# Designing a minibinder against an iron-siderophore uptake ABC transporter ATP-binding protein

The target was an iron-siderophore uptake ABC transporter ATP-binding protein from Actinomycetes.

Target sequence: MLRRFSRADEAAVEAALASTGTADLADRRADELSGGQRQRAWIAMVLAQETPLVLLDEPTTYLDVAHQIDVLNVLHRLVTQGRTVVAVLHDLNHAARYATHLVAMRDGRIVAEGHPASTVGTALVAEVFGMPNQVVPDPVTGAPLVVPADTREPAAG

Starting binder sequence: QFIIMVLSPPPLNLDDVEEFIEQALKNKKVRSNKKVRKAASRLMKKIKKKKKNDDDDDDDEKELIRLLVEFVFELRIALAQ

Here is the predicted structure of the unmutated complex.
Amino acid sequence: MLRRFSRADEAAVEAALASTGTADLADRRADELSGGQRQRAWIAMVLAQETPLVLLDEPTTYLDVAHQIDVLNVLHRLVTQGRTVVAVLHDLNHAARYATHLVAMRDGRIVAEGHPASTVGTALVAEVFGMPNQVVPDPVTGAPLVVPADTREPAAG
Amino acid sequence: QFIIMVLSPPPLNLDDVEEFIEQALKNKKVRSNKKVRKAASRLMKKIKKKKKNDDDDDDDEKELIRLLVEFVFELRIALAQ
Repeated sequence: MLRRFSRADEAAVEAALASTGTADLADRRADELSGGQRQRAWIAMVLAQETPLVLLDEPTTYLDVAHQIDVLNVLHRLVTQGRTVVAVLHDLNHAARYATHLVAMRDGRIVAEGHPASTVGTALVAEVFGMPNQVVPDPVTGAPLVVPADTREPAAG
Repeated sequence: QFIIMVLSPPPLNLDDVEEFIEQALKNKKVRSNKKVRKAASRLMKKIKKKKKNDDDDDDDEKELIRLLVEFVFELRIALAQ
């Protein structure tokens, strides 16, 4: 099921809050919740979902960096629990760290696929994303880390 | 234009993919979209073929993933309309 946040999701969020030991927050409207409380509610809703294949369309958009990582860690946990996750992402470094299989699309066509270690390279990133770059080992995980080239105009003088 | 797809399969469970297709096609906008129906048909045909054959072949699993991603791509477009 393609997941987008909606009013029906608000009811599911309240039920998930009750089930995760955050029932004291259930008396408040969703728009009264802090960003961290909304994040926990979203995580609880995703974890409560029982479908074996989960489709998420840009699940990290509009989140700050810390919350993006929290979401990605939730997706990782679903996979370790035996579920299949298909997520549309735009951040190459998120995909490189978290994906077990990456599919790059351009103009509606698949242009590359495979494990990030064998797929994410300087030539692919330059060709598919139009971005001059270097790919180096992530010092934390060893996964490919895409570093954009410095294309700023030199300062005058 | 480009889209990055992140697919995190264990070996894909064919019954789970079938259920996903069936659930998606319950939506009238999805079911009425010709490109979605074509992608669904190609994916379903591959699933039925894999169920008849041993699916340990890596190339066969890659084809299944490709067809799934193509279905998801068309599904995403249909739902955005």

All structures and outcomes described here were computed by a predictive model rather than measured, so real binding may differ.

## The binder's N-terminal strand

The first mutant, F2W, was predicted to leave binding about the same. Binder Phe2 lay against target Arg106, Val128 and Phe129, and tryptophan reached the same residues, so the larger ring apparently found nothing extra to grip. The starting sequence remained the working design.

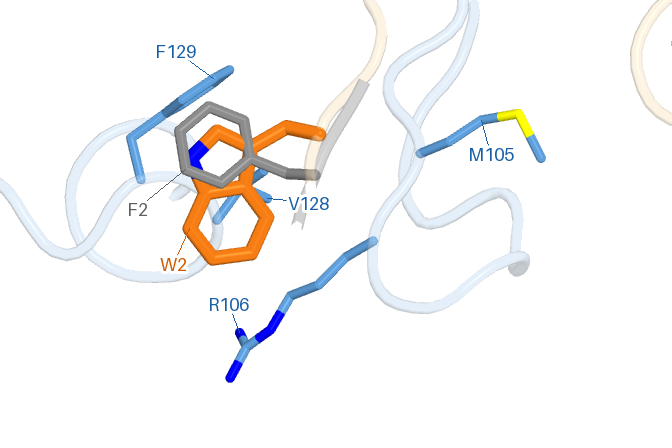
F2W, with the old side chain in gray, the new one in orange, and target Met105, Arg106, Val128 and Phe129 in blue. Throughout, dashed lines are the polar contacts of just the one model drawn; the text goes by what most predictions agree on, which may be fewer bonds.

Shortening a nearby side chain with I4V was predicted to be harmless but no help, and was not kept. Binder Ile4 had made a backbone hydrogen bond with target Leu89 and touched His90, Leu92 and Phe129. Valine only grazed target Ala87, Val88, Leu102 and Val103, while binder Ser8 lost its backbone bond to target Val85. Such rearrangement at no evident cost suggested that the strand could lie in more than one way.

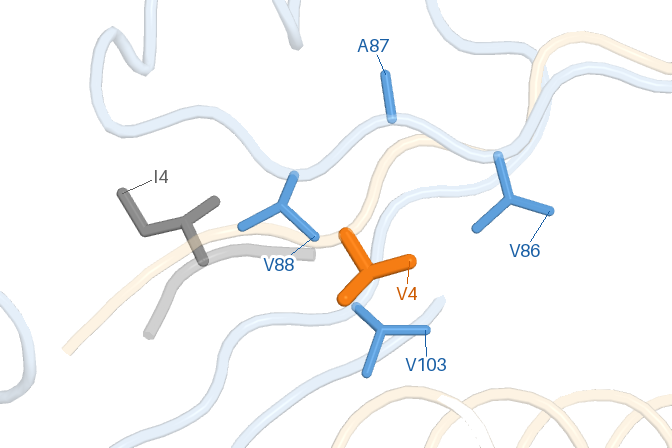
I4V, with the old binder laid onto the new pose, beside target Val86, Ala87, Val88 and Val103.

With M5Q, the modelled interface deteriorated. Binder Met5 had rested on target Val88 and paired its backbone with Val103. Glutamine instead paired with target Ala87 and lay against Leu89 and Ala99, where binder Val6 had been. A polar amide probably suited these nonpolar neighbours poorly, and Met5 stayed.

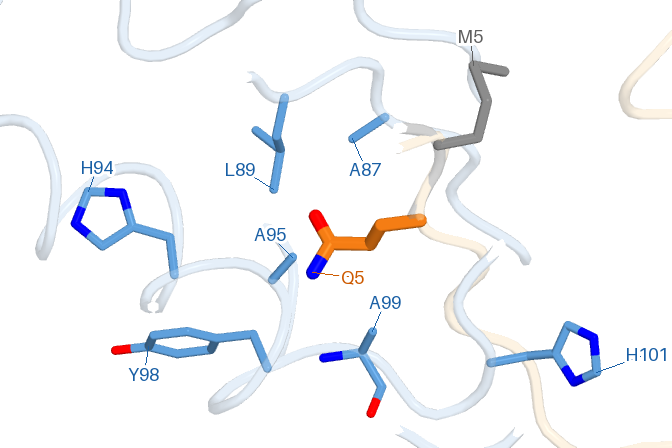
M5Q among target Ala87, Leu89, Ala95, Tyr98 and Ala99.

## The helices and the target's charged residues

A80L, near the binder's C-terminus, made no appreciable difference to predicted binding. Alanine had only brushed target Arg4, whereas leucine settled against it. Far away, binder Gln1 gained contacts while Ile3 and Ile4 lost backbone bonds to target Met105 and Leu89. Gains and losses may have cancelled, and the change was dropped.

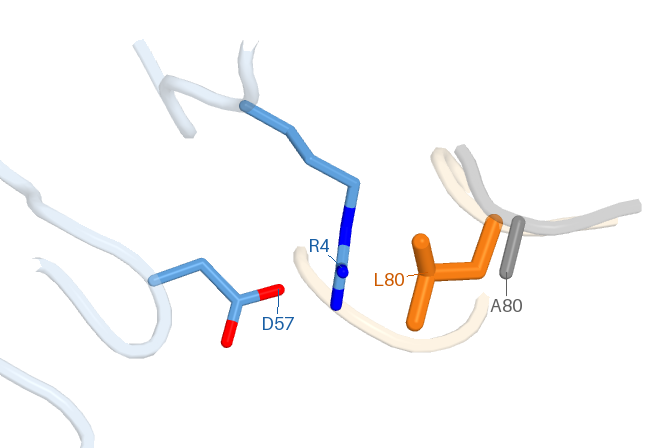
A80L beside target Arg4 and Asp57.

The next mutant combined D16L and R76V, and was predicted to impair binding severely. In the working design, binder Asp16 touched target Pro52, while binder Arg76 lay against target Val88 and formed salt bridges with Asp57 and Glu58. The mutant could not be placed reliably on the target. Valine cannot form salt bridges, which offered one explanation, but the effects of the two changes could not be separated. Neither was retained.

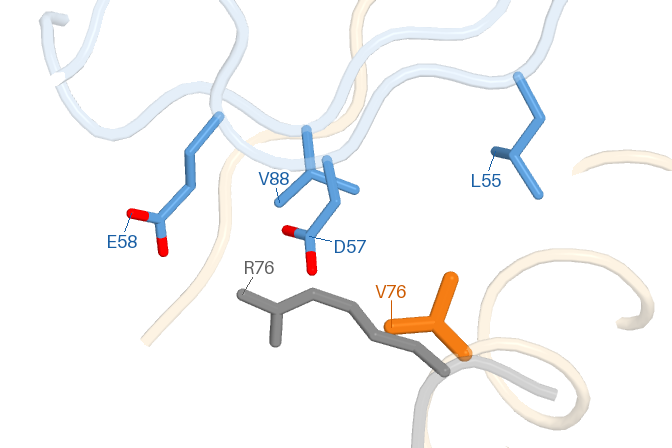
R76V with target Leu55, Asp57, Glu58 and Val88.

## The far end of the strand

With L7M, the modelled interface improved, and this mutant became the working design. Binder Leu7 had touched target Val86 and bonded through its backbone to Thr100 and His101. Methionine instead lay among target Leu75, His76, Val79, Val85 and Tyr98, pairing its backbone with Val85. Its long, flexible side chain plausibly suited this largely hydrophobic pocket.

The strand had also shifted register, meaning its alignment with the target, by one residue. Binder Ile3 replaced Ile4 opposite target Leu89, and binder Met5 replaced Val6 opposite target Ala87. Because side chains alternate between the faces of a strand, this shift gave them new surroundings.

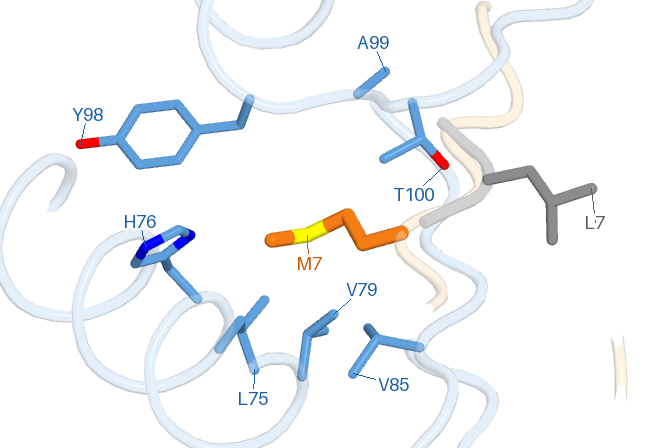
L7M, with the old binder laid onto the new pose, among target Leu75, His76, Val79, Val85 and Tyr98.

## The C-terminal helix

Together, F73Y and R76M were predicted to be harmful, and both were discarded. Tyrosine preserved the contacts of binder Phe73 with target Met105 and Gly108. Methionine still reached target Val88 but lacked arginine's salt bridges to Asp57 and Glu58. The lost charge pairing seemed the likelier cause, although neither change was tested alone.

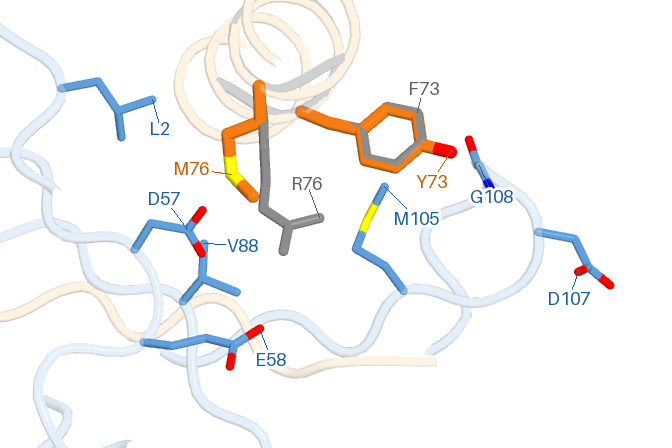
F73Y and R76M with target Asp57, Glu58, Val88, Met105 and Gly108.

## The middle of the strand

M5Q was tried again, now alongside Met7, and was predicted to impair binding. In the shifted strand, binder Met5 nestled against target Leu89, Tyr98 and Ala99. Glutamine kept the backbone bond to target Ala87 and still touched Leu89 and Ala99, but lost Tyr98. As before, the site appeared to prefer a hydrophobic side chain to a polar one of similar length, so Met5 remained.

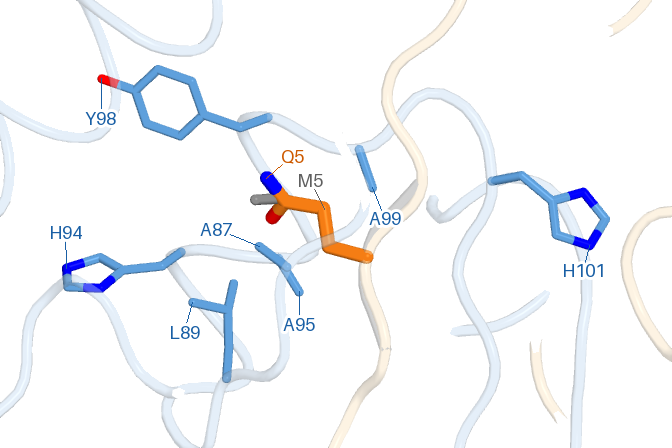
M5Q beside target Ala87, Leu89, Tyr98 and Ala99.

Pairing I3Y with V6D made the modelled interface deteriorate sharply, leaving no dependable binding pose. Binder Ile3 had fitted against target Leu92, Ala95 and Phe129, while binder Val6 had touched target His101 and made backbone bonds to Thr100 and His101. Tyrosine may have been too bulky, or aspartate, a charged residue that forms strands poorly, may have disrupted the pairing. The pair was rejected without either being singled out.

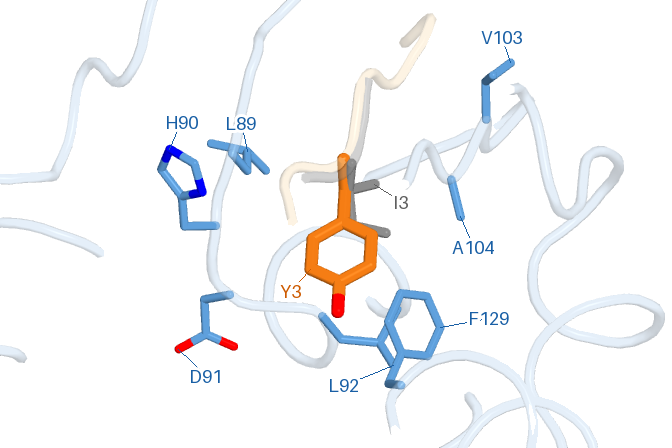
I3Y with target Leu89, His90, Leu92 and Phe129.

## The first helix

The charge reversal D16K was predicted to be very harmful and was not carried forward. Both aspartate and lysine touched target Pro52, so the contacts did not explain the result. Repulsion from nearby target Arg83 was one possibility. This sensitivity also meant that D16L could have contributed to the earlier outcome with R76V.

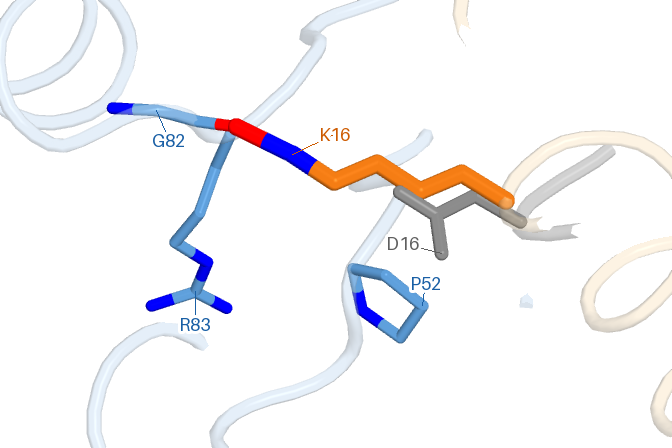
D16K beside target Pro52, Gly82 and Arg83.

One helical turn along, F20L left predicted binding essentially unchanged. Leucine covered target Leu53 and Leu55 just as binder Phe20 had, suggesting that this patch accepted a hydrophobic partner with or without an aromatic ring. The working design kept Phe20.

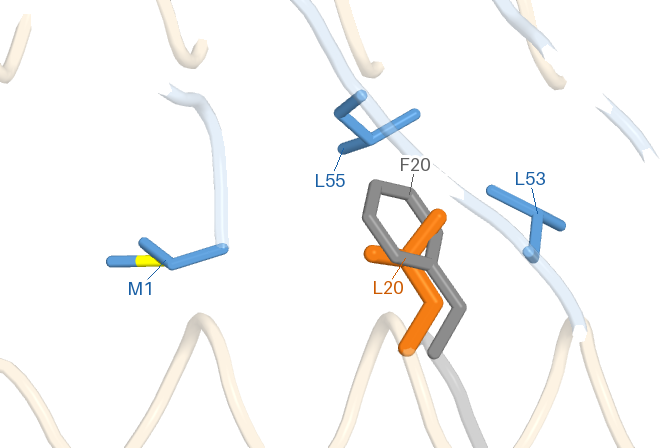
F20L with target Met1, Leu53 and Leu55.

## Along the face of the C-terminal helix

The mutant carrying K62R and F73W was predicted to improve binding, and both changes entered the working design. Binder Lys62 had no stable partner, whereas arginine formed a salt bridge with target Glu113 and a hydrogen bond to its backbone. Tryptophan occupied the site of binder Phe73, against target Met105 and Gly108. In the strand, binder Ile4 gained contact with target Val88 and Met105, and binder Phe2 traded side-chain contact with target Met105 for His90. The new polar bonds, the broader ring, or both could have been responsible.

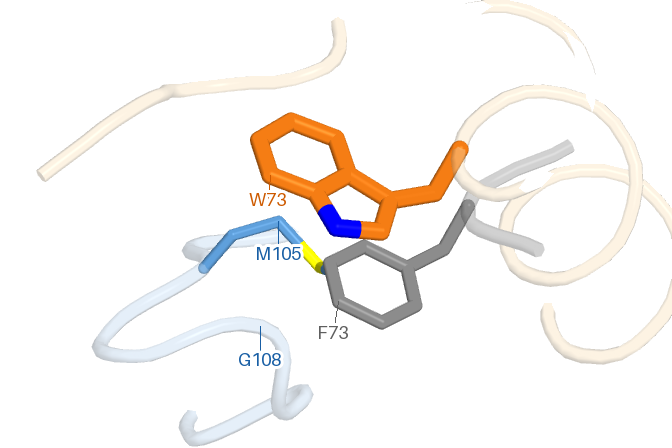
F73W beside target Met105 and Gly108.

R76H came next, and the modelled interface deteriorated greatly. Histidine made a hydrogen bond to target Asp57 but gave up arginine's salt bridges with Asp57 and Glu58, along with its contact with Val88. Being shorter and mostly uncharged at neutral pH, it was probably a poor match for this acidic patch. Binder Arg76 stayed.

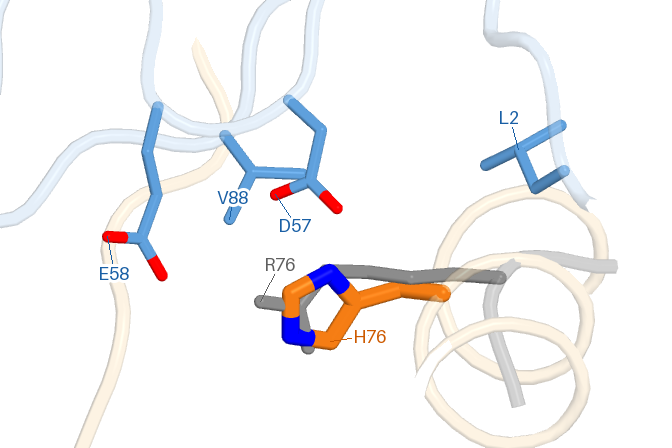
R76H with target Leu2, Asp57, Glu58 and Val88.

Combining W73Y with R76H was predicted to impair binding, though less drastically than R76H alone. Tyrosine maintained the contacts with target Met105 and Gly108. Histidine again bonded to target Asp57 without salt bridges, but this time also touched Val88, which may have softened the loss. Neither change was adopted.

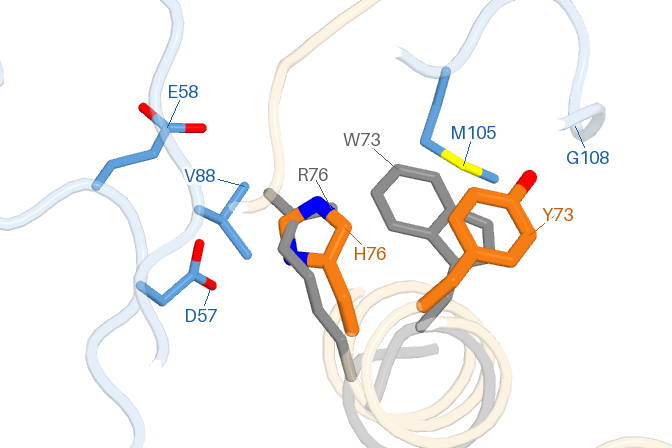
W73Y and R76H with target Asp57, Glu58, Val88, Met105 and Gly108.

## Around target Val88 and the binder's helix tip

The change I4M was predicted to be harmful. Binder Ile4 had spanned target Val88 and Met105, whereas methionine kept Val88 and the backbone bond to Val103 but lost Met105. Binder Met5 also lost touch with target Ala95, and binder Pro9 with target Val79. Isoleucine, branched close to the backbone, may have held the strand in shape better, consistent with the earlier tolerance of similarly branched valine. Ile4 was retained.

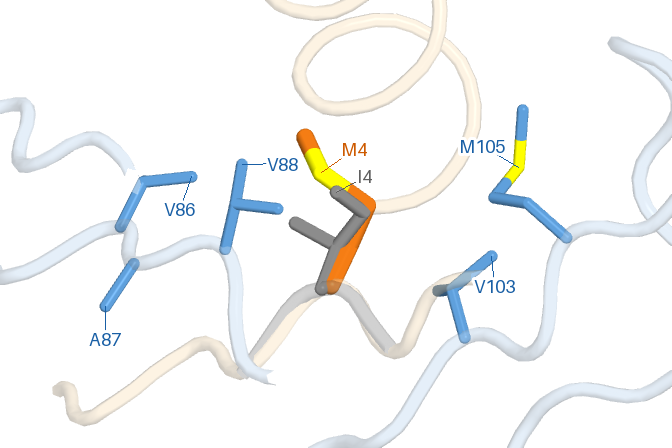
I4M among target Val86, Ala87, Val88, Val103 and Met105.

Predicted binding held roughly steady when F2T and A80H were made together. Threonine preserved binder Phe2's backbone bond to target Met105 and its contact with His90, but no longer reached Val88. Binder His80 formed a hydrogen bond to target Asp57, where alanine had made no lasting contact. The changes may have offset each other or each mattered little, and neither was kept.

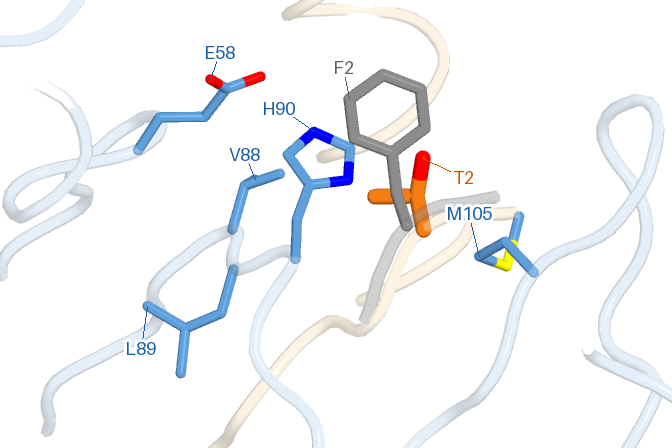
F2T beside target Val88, His90 and Met105.

Trimming the helix tip with L79A was predicted to be harmless, with no gain. Binder Leu79 had no persistent target contact in the working design, and alanine only skimmed target Leu2 and Arg4, so there was apparently little to lose. Leu79 remained.

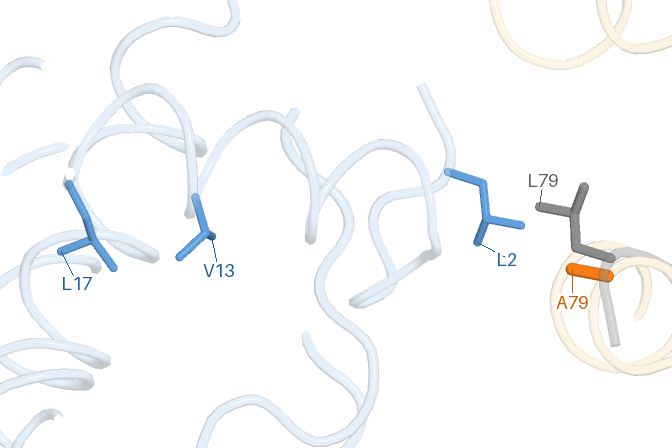
L79A with target Leu2, Val13 and Leu17.

## What this target wants from a binder

The best design overall carried L7M, K62R and F73W. It was predicted to bind better than the starting design, with a confidently modelled interface.

Final binder sequence: QFIIMVMSPPPLNLDDVEEFIEQALKNKKVRSNKKVRKAASRLMKKIKKKKKNDDDDDDDERELIRLLVEFVWELRIALAQ

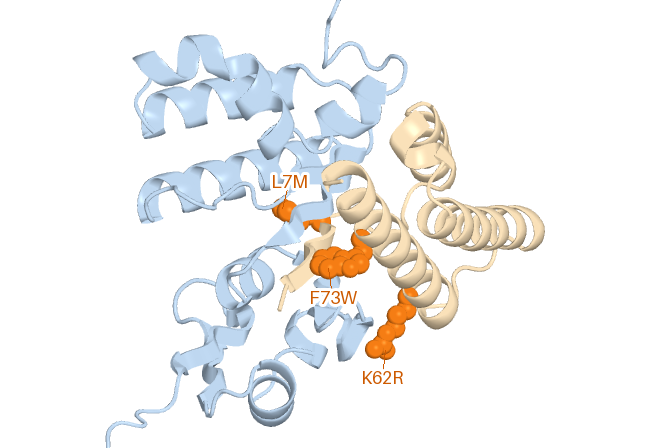
The final complex, with the target in pale blue, the binder in pale orange, and side chains that differ from the start as orange spheres.

The predictions favored a hydrophobic binder strand whose backbone paired with target Val85, Ala87 and Leu89 on one side and His101, Val103 and Met105 on the other. Methionine at binder position 7, in the pocket by target Leu75, Val79 and Tyr98, was the only change predicted to help on its own. Binder position 5 preferred methionine to glutamine, and position 4 preferred isoleucine to methionine. Binder Ile3 and Val6 were best left alone, although they were only changed together.

On the helices, the predictions favored binder Arg76 facing target Asp57 and Glu58, binder Asp16 beside target Pro52, and a hydrophobic residue at binder position 20 over target Leu53 and Leu55. Binder Arg62, reaching target Glu113, and binder Trp73, against target Met105, were favored as a pair. Binder positions 2, 79 and 80 tolerated the replacements tried.

The changes to avoid, according to the predictions, were removing the arginine at binder position 76, reversing the charge at 16, making position 5 polar, and combining extra bulk at 3 with a negative charge at 6.